# Nanobody design against ribosomal protein bS6

The target is small ribosomal subunit protein bS6 from Parabacteroides distasonis.

Target sequence: MNNYETVFILTPVLSDAQMKEAVEKFTNLLKAQGAEIVNEENWGLRKLAYPIDKKTTGFYQLVEFKADPSVIATLELNFRRDERVIRFLTFRQDKYAAEYAAKRRNLKSSKETVKENN

Starting nanobody, numbered sequentially along its chain: EVQLVESGGGLVQPGGSLRLSCAASGRTLSNAYAGWYRQAPGKGRELVAGIGRSGSVLGYADSVKGRFTISRDNAKNTLYLQMNSLRPEDTAVYYCAFFEYSGPLLNFDTTEYWGQGTLVTVSS

Predicted complex (target, then binder):
Amino acid sequence: MNNYETVFILTPVLSDAQMKEAVEKFTNLLKAQGAEIVNEENWGLRKLAYPIDKKTTGFYQLVEFKADPSVIATLELNFRRDERVIRFLTFRQDKYAAEYAAKRRNLKSSKETVKENN
Amino acid sequence: EVQLVESGGGLVQPGGSLRLSCAASGRTLSNAYAGWYRQAPGKGRELVAGIGRSGSVLGYADSVKGRFTISRDNAKNTLYLQMNSLRPEDTAVYYCAFFEYSGPLLNFDTTEYWGQGTLVTVSS
């Protein structure tokens, strides 16, 4: 199982109740596919620059989860088929890969594991 | 440039009906999400009804479900709100909005178009 993060953006022409229903659809899809939800952040209605020079208005939801890589194809297919979803981006946690790379470098110079225990 | 002109507001008695129209000019917005919003005095702006680019109704606020119907005519570049069984709590300024998304796949941008609003007063 890998650590993943997905950010998806729903059309602003939803009520709060409809937005929450749509978010539940996708989190329930993840759970039904065997994913473990690690974190959920509902940012609400936003107009954010993403990428740097463009702004996308909508309801932003972030979900961090652990899943088999096969779950991603199912998730993204369901994003594409839902007219309420304007945009999405799913990636494997670079933090995990970056932490591994940093641990390898730091094991040669020894000293990083102490600060990770909060 | 794109302009949105709302019409159809006014004073109506409880139980009455009104039909709001929102005519877009300048260019076709058939590939945009659209919605009706309202703002009562001293309240925030809330979504009343939303409609997708394909003309599929995306939903209604619970307070208007079963009484209001959103529709669009992409050939006329116009958004509609049929309001039936009006209640005093429906009194508000009603705004139409279009949310158009354009640009390369990786650099989507949103252009928001808002009308100036049309007042609906439901009172005996």

All structures and binding outcomes here are computed predictions, and none comes from an experiment.

## The three binding loops

Q: Round 1 mutates binder Leu58 to Tyr, Gly59 to Ser, Asn107 to Leu and Asp109 to Leu. The first two graze target Gln18, while Asn107 rests on target Pro51 and Asp109 on Lys54. What happens?

A: The variant comes out behind in the prediction, so the starting design remains the baseline. No reliable pose emerges, and no single mutation can be blamed.

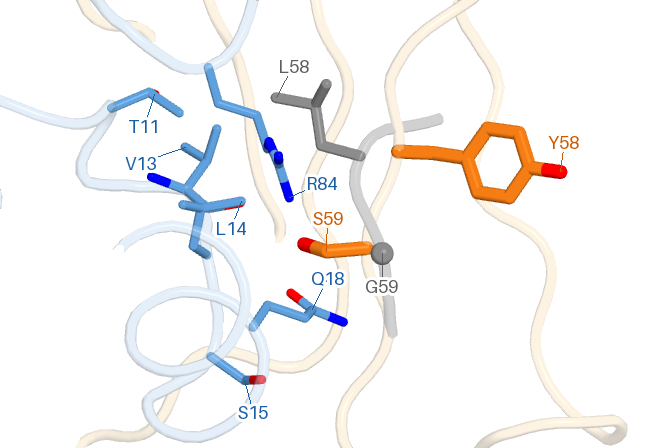
Leu58 to Tyr and Gly59 to Ser are overlaid on the baseline pose near target Val13 and Gln18, with old side chains gray, new ones orange and target residues blue. Each close-up shows one of several predicted models, with close polar atoms joined by dashes; only those that persist from model to model count as bonds in the text.

Q: Binder Tyr33 in CDR1 packs against target Thr11, Val13 and Ile86 and hydrogen-bonds to the Glu83 backbone; binder Gly35 skims Val13. How does round 2, Tyr33 to Met with Gly35 to Ser, fare?

A: Predicted binding is weaker, and the pair is dropped. The pose is too uncertain to explain why.

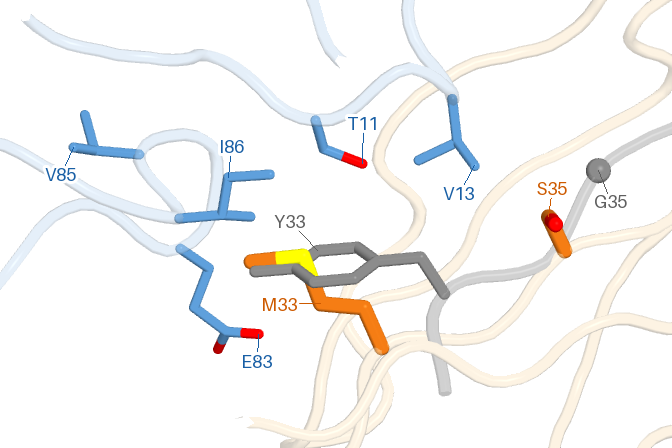
Tyr33 to Met and Gly35 to Ser appear beside target Thr11, Val13 and Ile86.

Q: What about changing that same Tyr33 to Leu, alone, in round 3?

A: This is predicted to be neutral, and the baseline stands. Leucine keeps only the packing on target Thr11, and CDR3 loses hydrogen bonds. New salt bridges, from binder Arg53 to target Glu83 and binder Asp109 to target Lys54, may compensate.

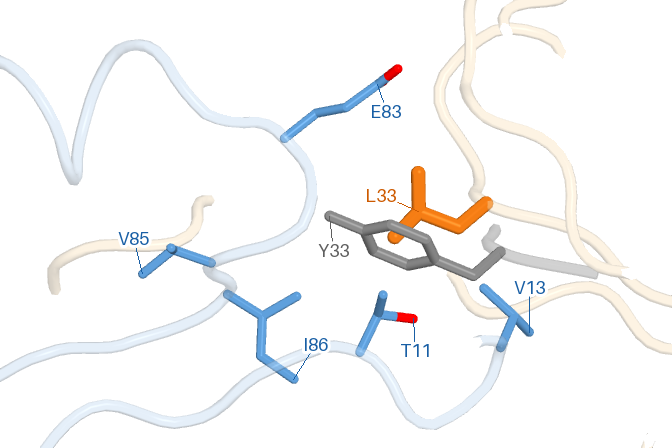
Tyr33 to Leu is shown with target Thr11, Val13 and Glu83.

Q: Round 4 changes binder Ile51 to Phe, Gly52 to Lys, Ser54 to Gly and Thr110 to Asp. Ile51 brushes target Val13, Gly52 brushes Glu83, Ser54 hydrogen-bonds to Glu83, and Thr110 to the Lys55 and Thr57 backbones. What follows?

A: A predicted loss, so the set is discarded. Removing the serine hydroxyl could contribute, but there is no dependable pose to check.

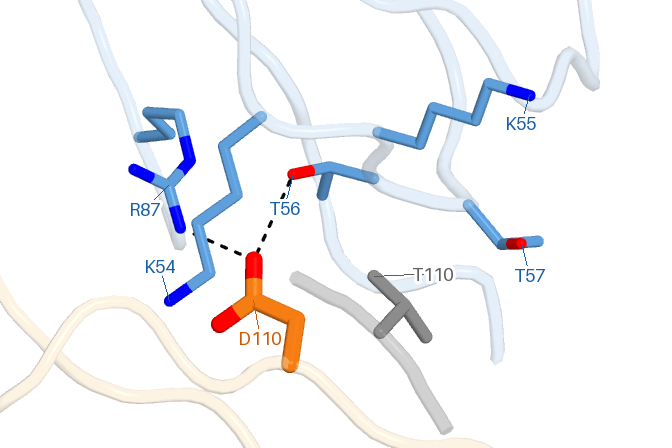
Thr110 to Asp is shown with target Lys55, Thr56 and Thr57.

## CDR3 along the target's loops and strands

Q: Binder Glu112 hydrogen-bonds to target Thr57. What does Glu112 to Phe do in round 5?

A: It is predicted to be beneficial and enters the baseline. The ring packs on target Pro12 and Val13, and the pose shifts, bringing binder Tyr101 against target Arg87. Covering this nonpolar patch probably outweighs the hydrogen bonds given up.

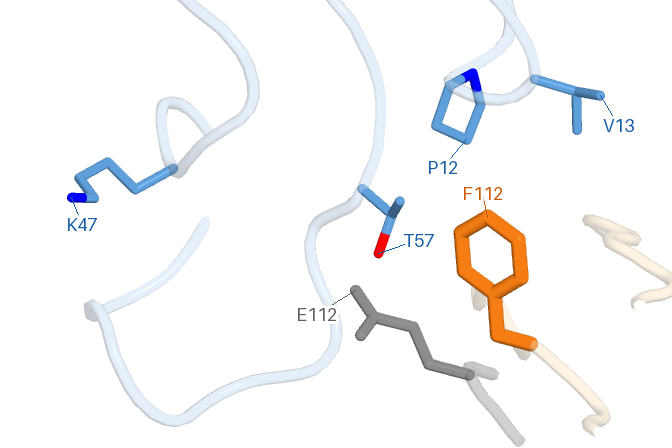
Glu112 to Phe appears with target Pro12, Val13 and Thr57.

Q: Round 6 changes binder Pro104 to Arg and Thr110 to Gly. The proline grazes target Arg87, and the threonine now just rests on Thr57. How does the pair compare?

A: It comes out ahead in the prediction and is carried forward. Arg104 makes little contact, while Gly110 forms a backbone hydrogen bond with target Thr56. Binder Leu105 gains packing on target Val7, and Phe108 on Ile86. Replacing proline and adding glycine may let the loop settle, though their effects cannot be separated.

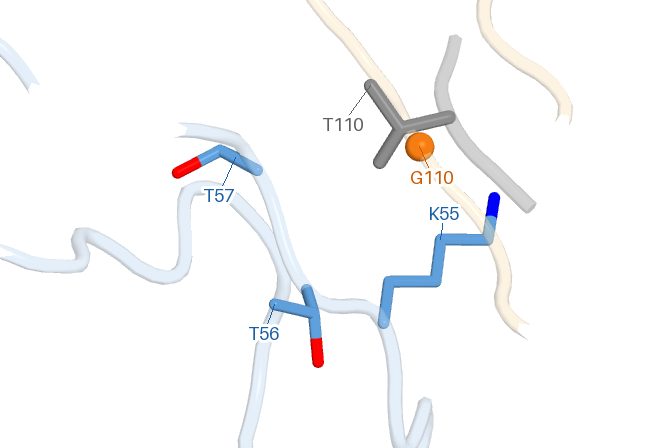
Thr110 to Gly is drawn beside target Lys55, Thr56 and Thr57.

Q: Binder Phe108 lies against target Ile9, Thr57, Ile86 and Arg87. What comes of Phe108 to Lys in round 7?

A: The variant is expected to be a weaker binder and is set aside. Lysine only skims target Lys55. A charged chain probably cannot replace a ring on this largely nonpolar surface.

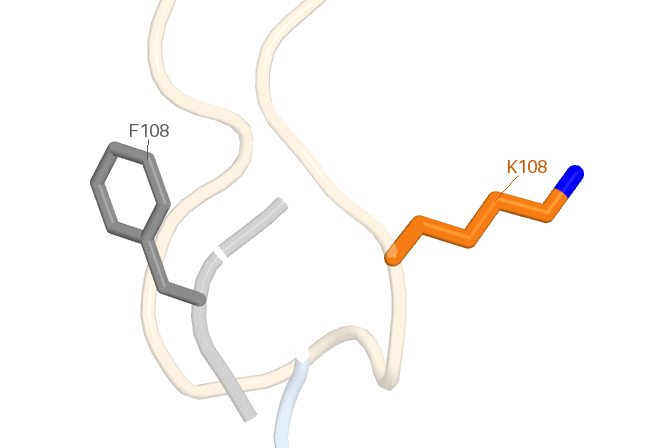
Phe108 to Lys is shown with the old binder overlaid on the new pose and no target residue near enough to draw.

## CDR2 and the neighboring loops

Q: Binder Leu58 lightly touches target Thr11, Val13, Leu14 and Arg84. What happens when round 8 tries Leu58 to Tyr alone?

A: Predicted binding is much weaker, so leucine stays. Tyrosine hydrogen-bonds to the target Val13 backbone and packs on Leu14 and Arg84. However, binder Tyr60 loses its bond to target Gln18, and binder Leu105 leaves target Val7. The larger ring may gain local contacts by displacing others.

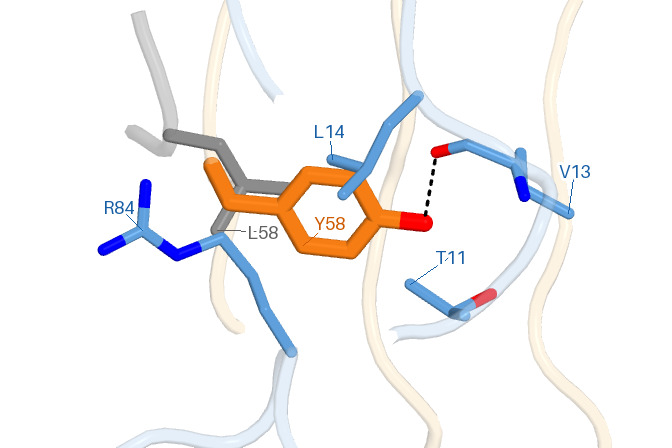
Leu58 to Tyr is shown among target Val13, Leu14 and Arg84.

Q: Round 9 changes binder Ala34 to Gly, Arg53 to Leu, Leu105 to Val and Asp109 to Gln. Ala34 grazes target Val13, and Arg53's backbone bonds to Glu83. Leu105 packs on target Val7, Ile9, Arg87 and Leu89, and Asp109 forms a salt bridge with Lys55. What is the result?

A: A predicted gain, giving a new baseline. Leu53 keeps the backbone bond, Gly34 remains peripheral and Gln109 gives up the salt bridge. Val105 trades target Ile9 and a backbone bond to target Tyr60 for packing on Phe88. Valine may suit these strands, but no mutation can be credited individually.

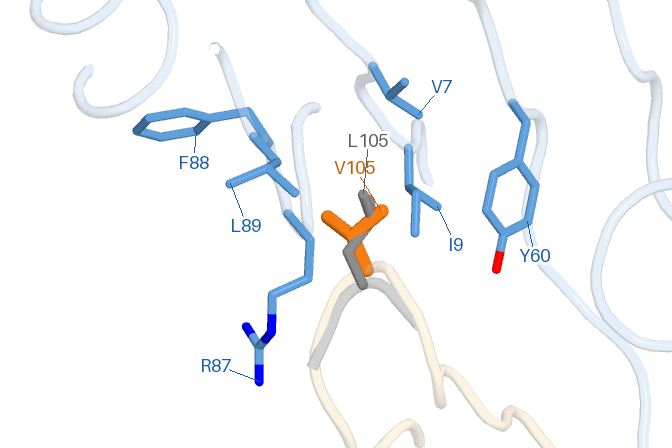
Leu105 to Val appears with target Val7, Arg87, Phe88 and Leu89.

## CDR3 around target Arg87 and Thr56

Q: Binder Tyr101 packs against target Ile86 and Arg87. How does Tyr101 to Phe fare in round 10?

A: Predicted binding is essentially unchanged, and tyrosine is retained. Phenylalanine makes the same contacts, suggesting that the hydroxyl adds little.

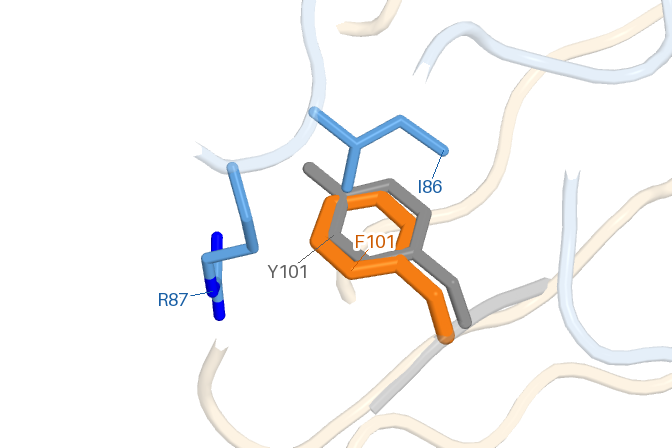
Tyr101 to Phe is drawn against target Ile86 and Arg87.

Q: Binder Gly110 shares a backbone hydrogen bond with target Thr56. What does Gly110 to Asp do in round 11?

A: It is predicted to be deleterious, so glycine stays. Aspartate packs on target Thr56 and bonds to the Thr57 backbone instead. Binder Gly103 loses its bond to target Arg87, and Val105 slips off Val7 and Arg87. Accommodating aspartate seems to disturb the rest of the loop.

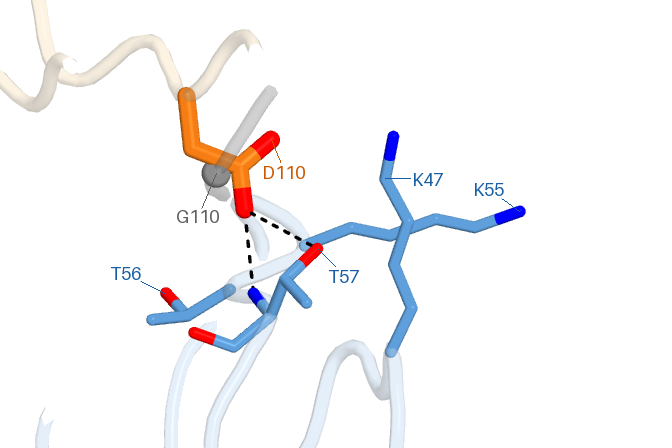
Gly110 to Asp is shown near target Thr56 and Thr57.

Q: Round 12 mutates binder Gly103 to Tyr and Gly110 to Leu, where the backbones bond to target Arg87 and Thr56 respectively. What follows?

A: The pair falls far behind in the prediction and is dropped. No trustworthy pose is found; bulky side chains may obstruct the backbone's close approach at either site.

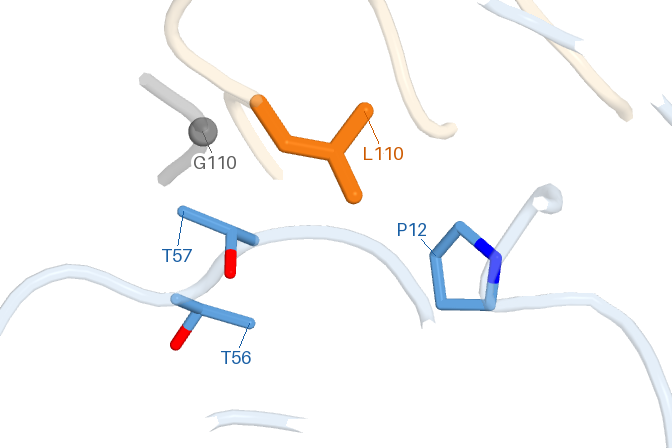
Gly110 to Leu appears with target Pro12, Thr56 and Thr57.

Q: Binder Phe108 now packs on target Tyr60 as well as Ile9, Thr57, Ile86 and Arg87. How does Phe108 to Lys fare on this baseline, in round 13?

A: The predicted loss is large, and phenylalanine remains. Lysine merely brushes target Thr56 and Arg87, and binder Gly103 and Val105 lose their hold on Arg87. The ring probably anchors the surrounding loop.

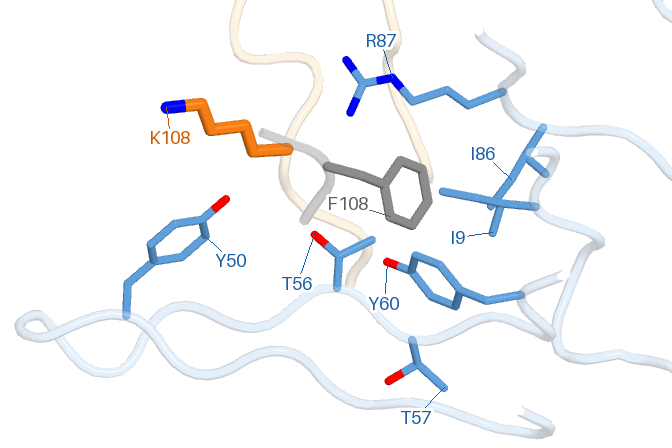
Phe108 to Lys is drawn among target Ile9, Tyr60, Ile86 and Arg87.

## The patch around target Pro12 and Val13

Q: Binder Tyr33 still packs on target Thr11, Val13 and Ile86 and bonds to the Glu83 backbone. What does Tyr33 to Phe do in round 14?

A: Predicted binding weakens, so tyrosine stays. The packing survives, but the hydrogen bond goes with the hydroxyl, which is the likely cost. Leucine also lacked that bond in round 3, but on a different baseline and with new salt bridges that may have offset it.

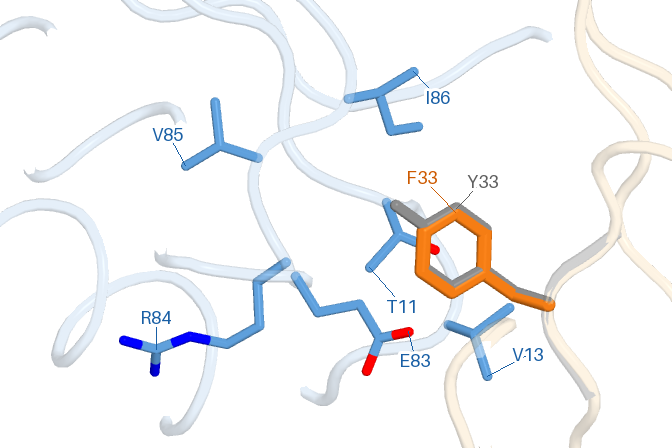
Tyr33 to Phe is shown with target Thr11, Val13, Glu83 and Ile86.

Q: Round 15 changes binder Tyr33 to Gly, Gly34 to Thr, Gly35 to Pro and Gly110 to Lys. Besides Tyr33's contacts, Gly34 and Gly35 graze target Val13, and Gly110 bonds to Thr56. What happens?

A: The variant is expected to be a far weaker binder and is discarded. It has no credible pose, so lost ring packing and a strained backbone are only possible causes.

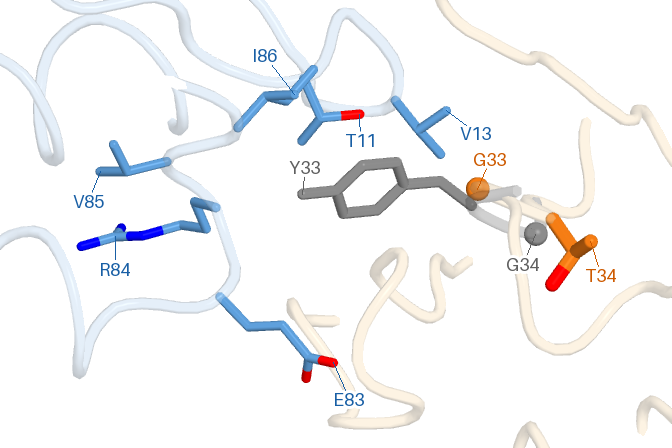
Tyr33 to Gly and Gly34 to Thr are overlaid on the baseline pose near target Val13 and Glu83.

Q: Binder Phe99 rests on target Pro12, and Arg104 skims target Arg87. How does round 16, Phe99 to Met with Arg104 to His, compare?

A: It comes out behind in the prediction, leaving the baseline in place. Both new residues touch the same partners, so the contacts do not explain the result.

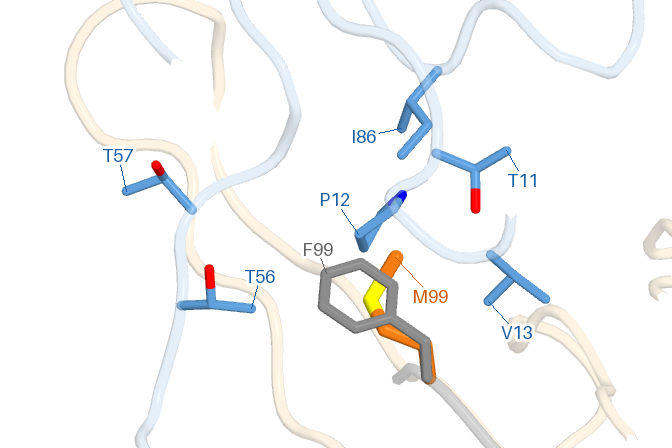
Phe99 to Met appears with target Pro12, Val13 and Ile86.

## What the target asks of a binder

The best design carries the mutations of rounds 5, 6 and 9. Its modelled interface is confident, and its predicted binding is far stronger than the starting design's.

Final sequence: EVQLVESGGGLVQPGGSLRLSCAASGRTLSNAYGGWYRQAPGKGRELVAGIGLSGSVLGYADSVKGRFTISRDNAKNTLYLQMNSLRPEDTAVYYCAFFEYSGRVLNFQGTFYWGQGTLVTVSS

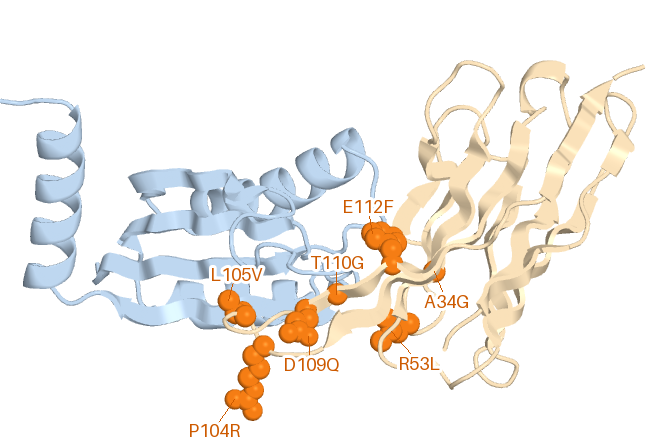
The final complex shows the target in pale blue and the binder in pale orange, with side chains changed from the start as orange spheres.

The predictions favor aromatic rings on the target's nonpolar patches: binder Phe112 on Pro12 and Val13, Phe108 on Ile9, Tyr60 and Ile86, and either Tyr or Phe at binder position 101 on Ile86 and Arg87. Binder Tyr33 supplies both packing and a hydroxyl for the target Glu83 backbone, while binder Ser54 and Ser56 also bond to Glu83.

The favored CDR3 places a compact hydrophobic residue, Val105, against target Val7, Phe88 and Leu89, and keeps glycines at 103 and 110, whose backbones bond to target Arg87 and Thr56. The predictions argue against lysine at binder position 108, aspartate at 110, tyrosine at 58 and phenylalanine at 33, and against any new local contact that comes at the expense of CDR3's fit along the target's strands.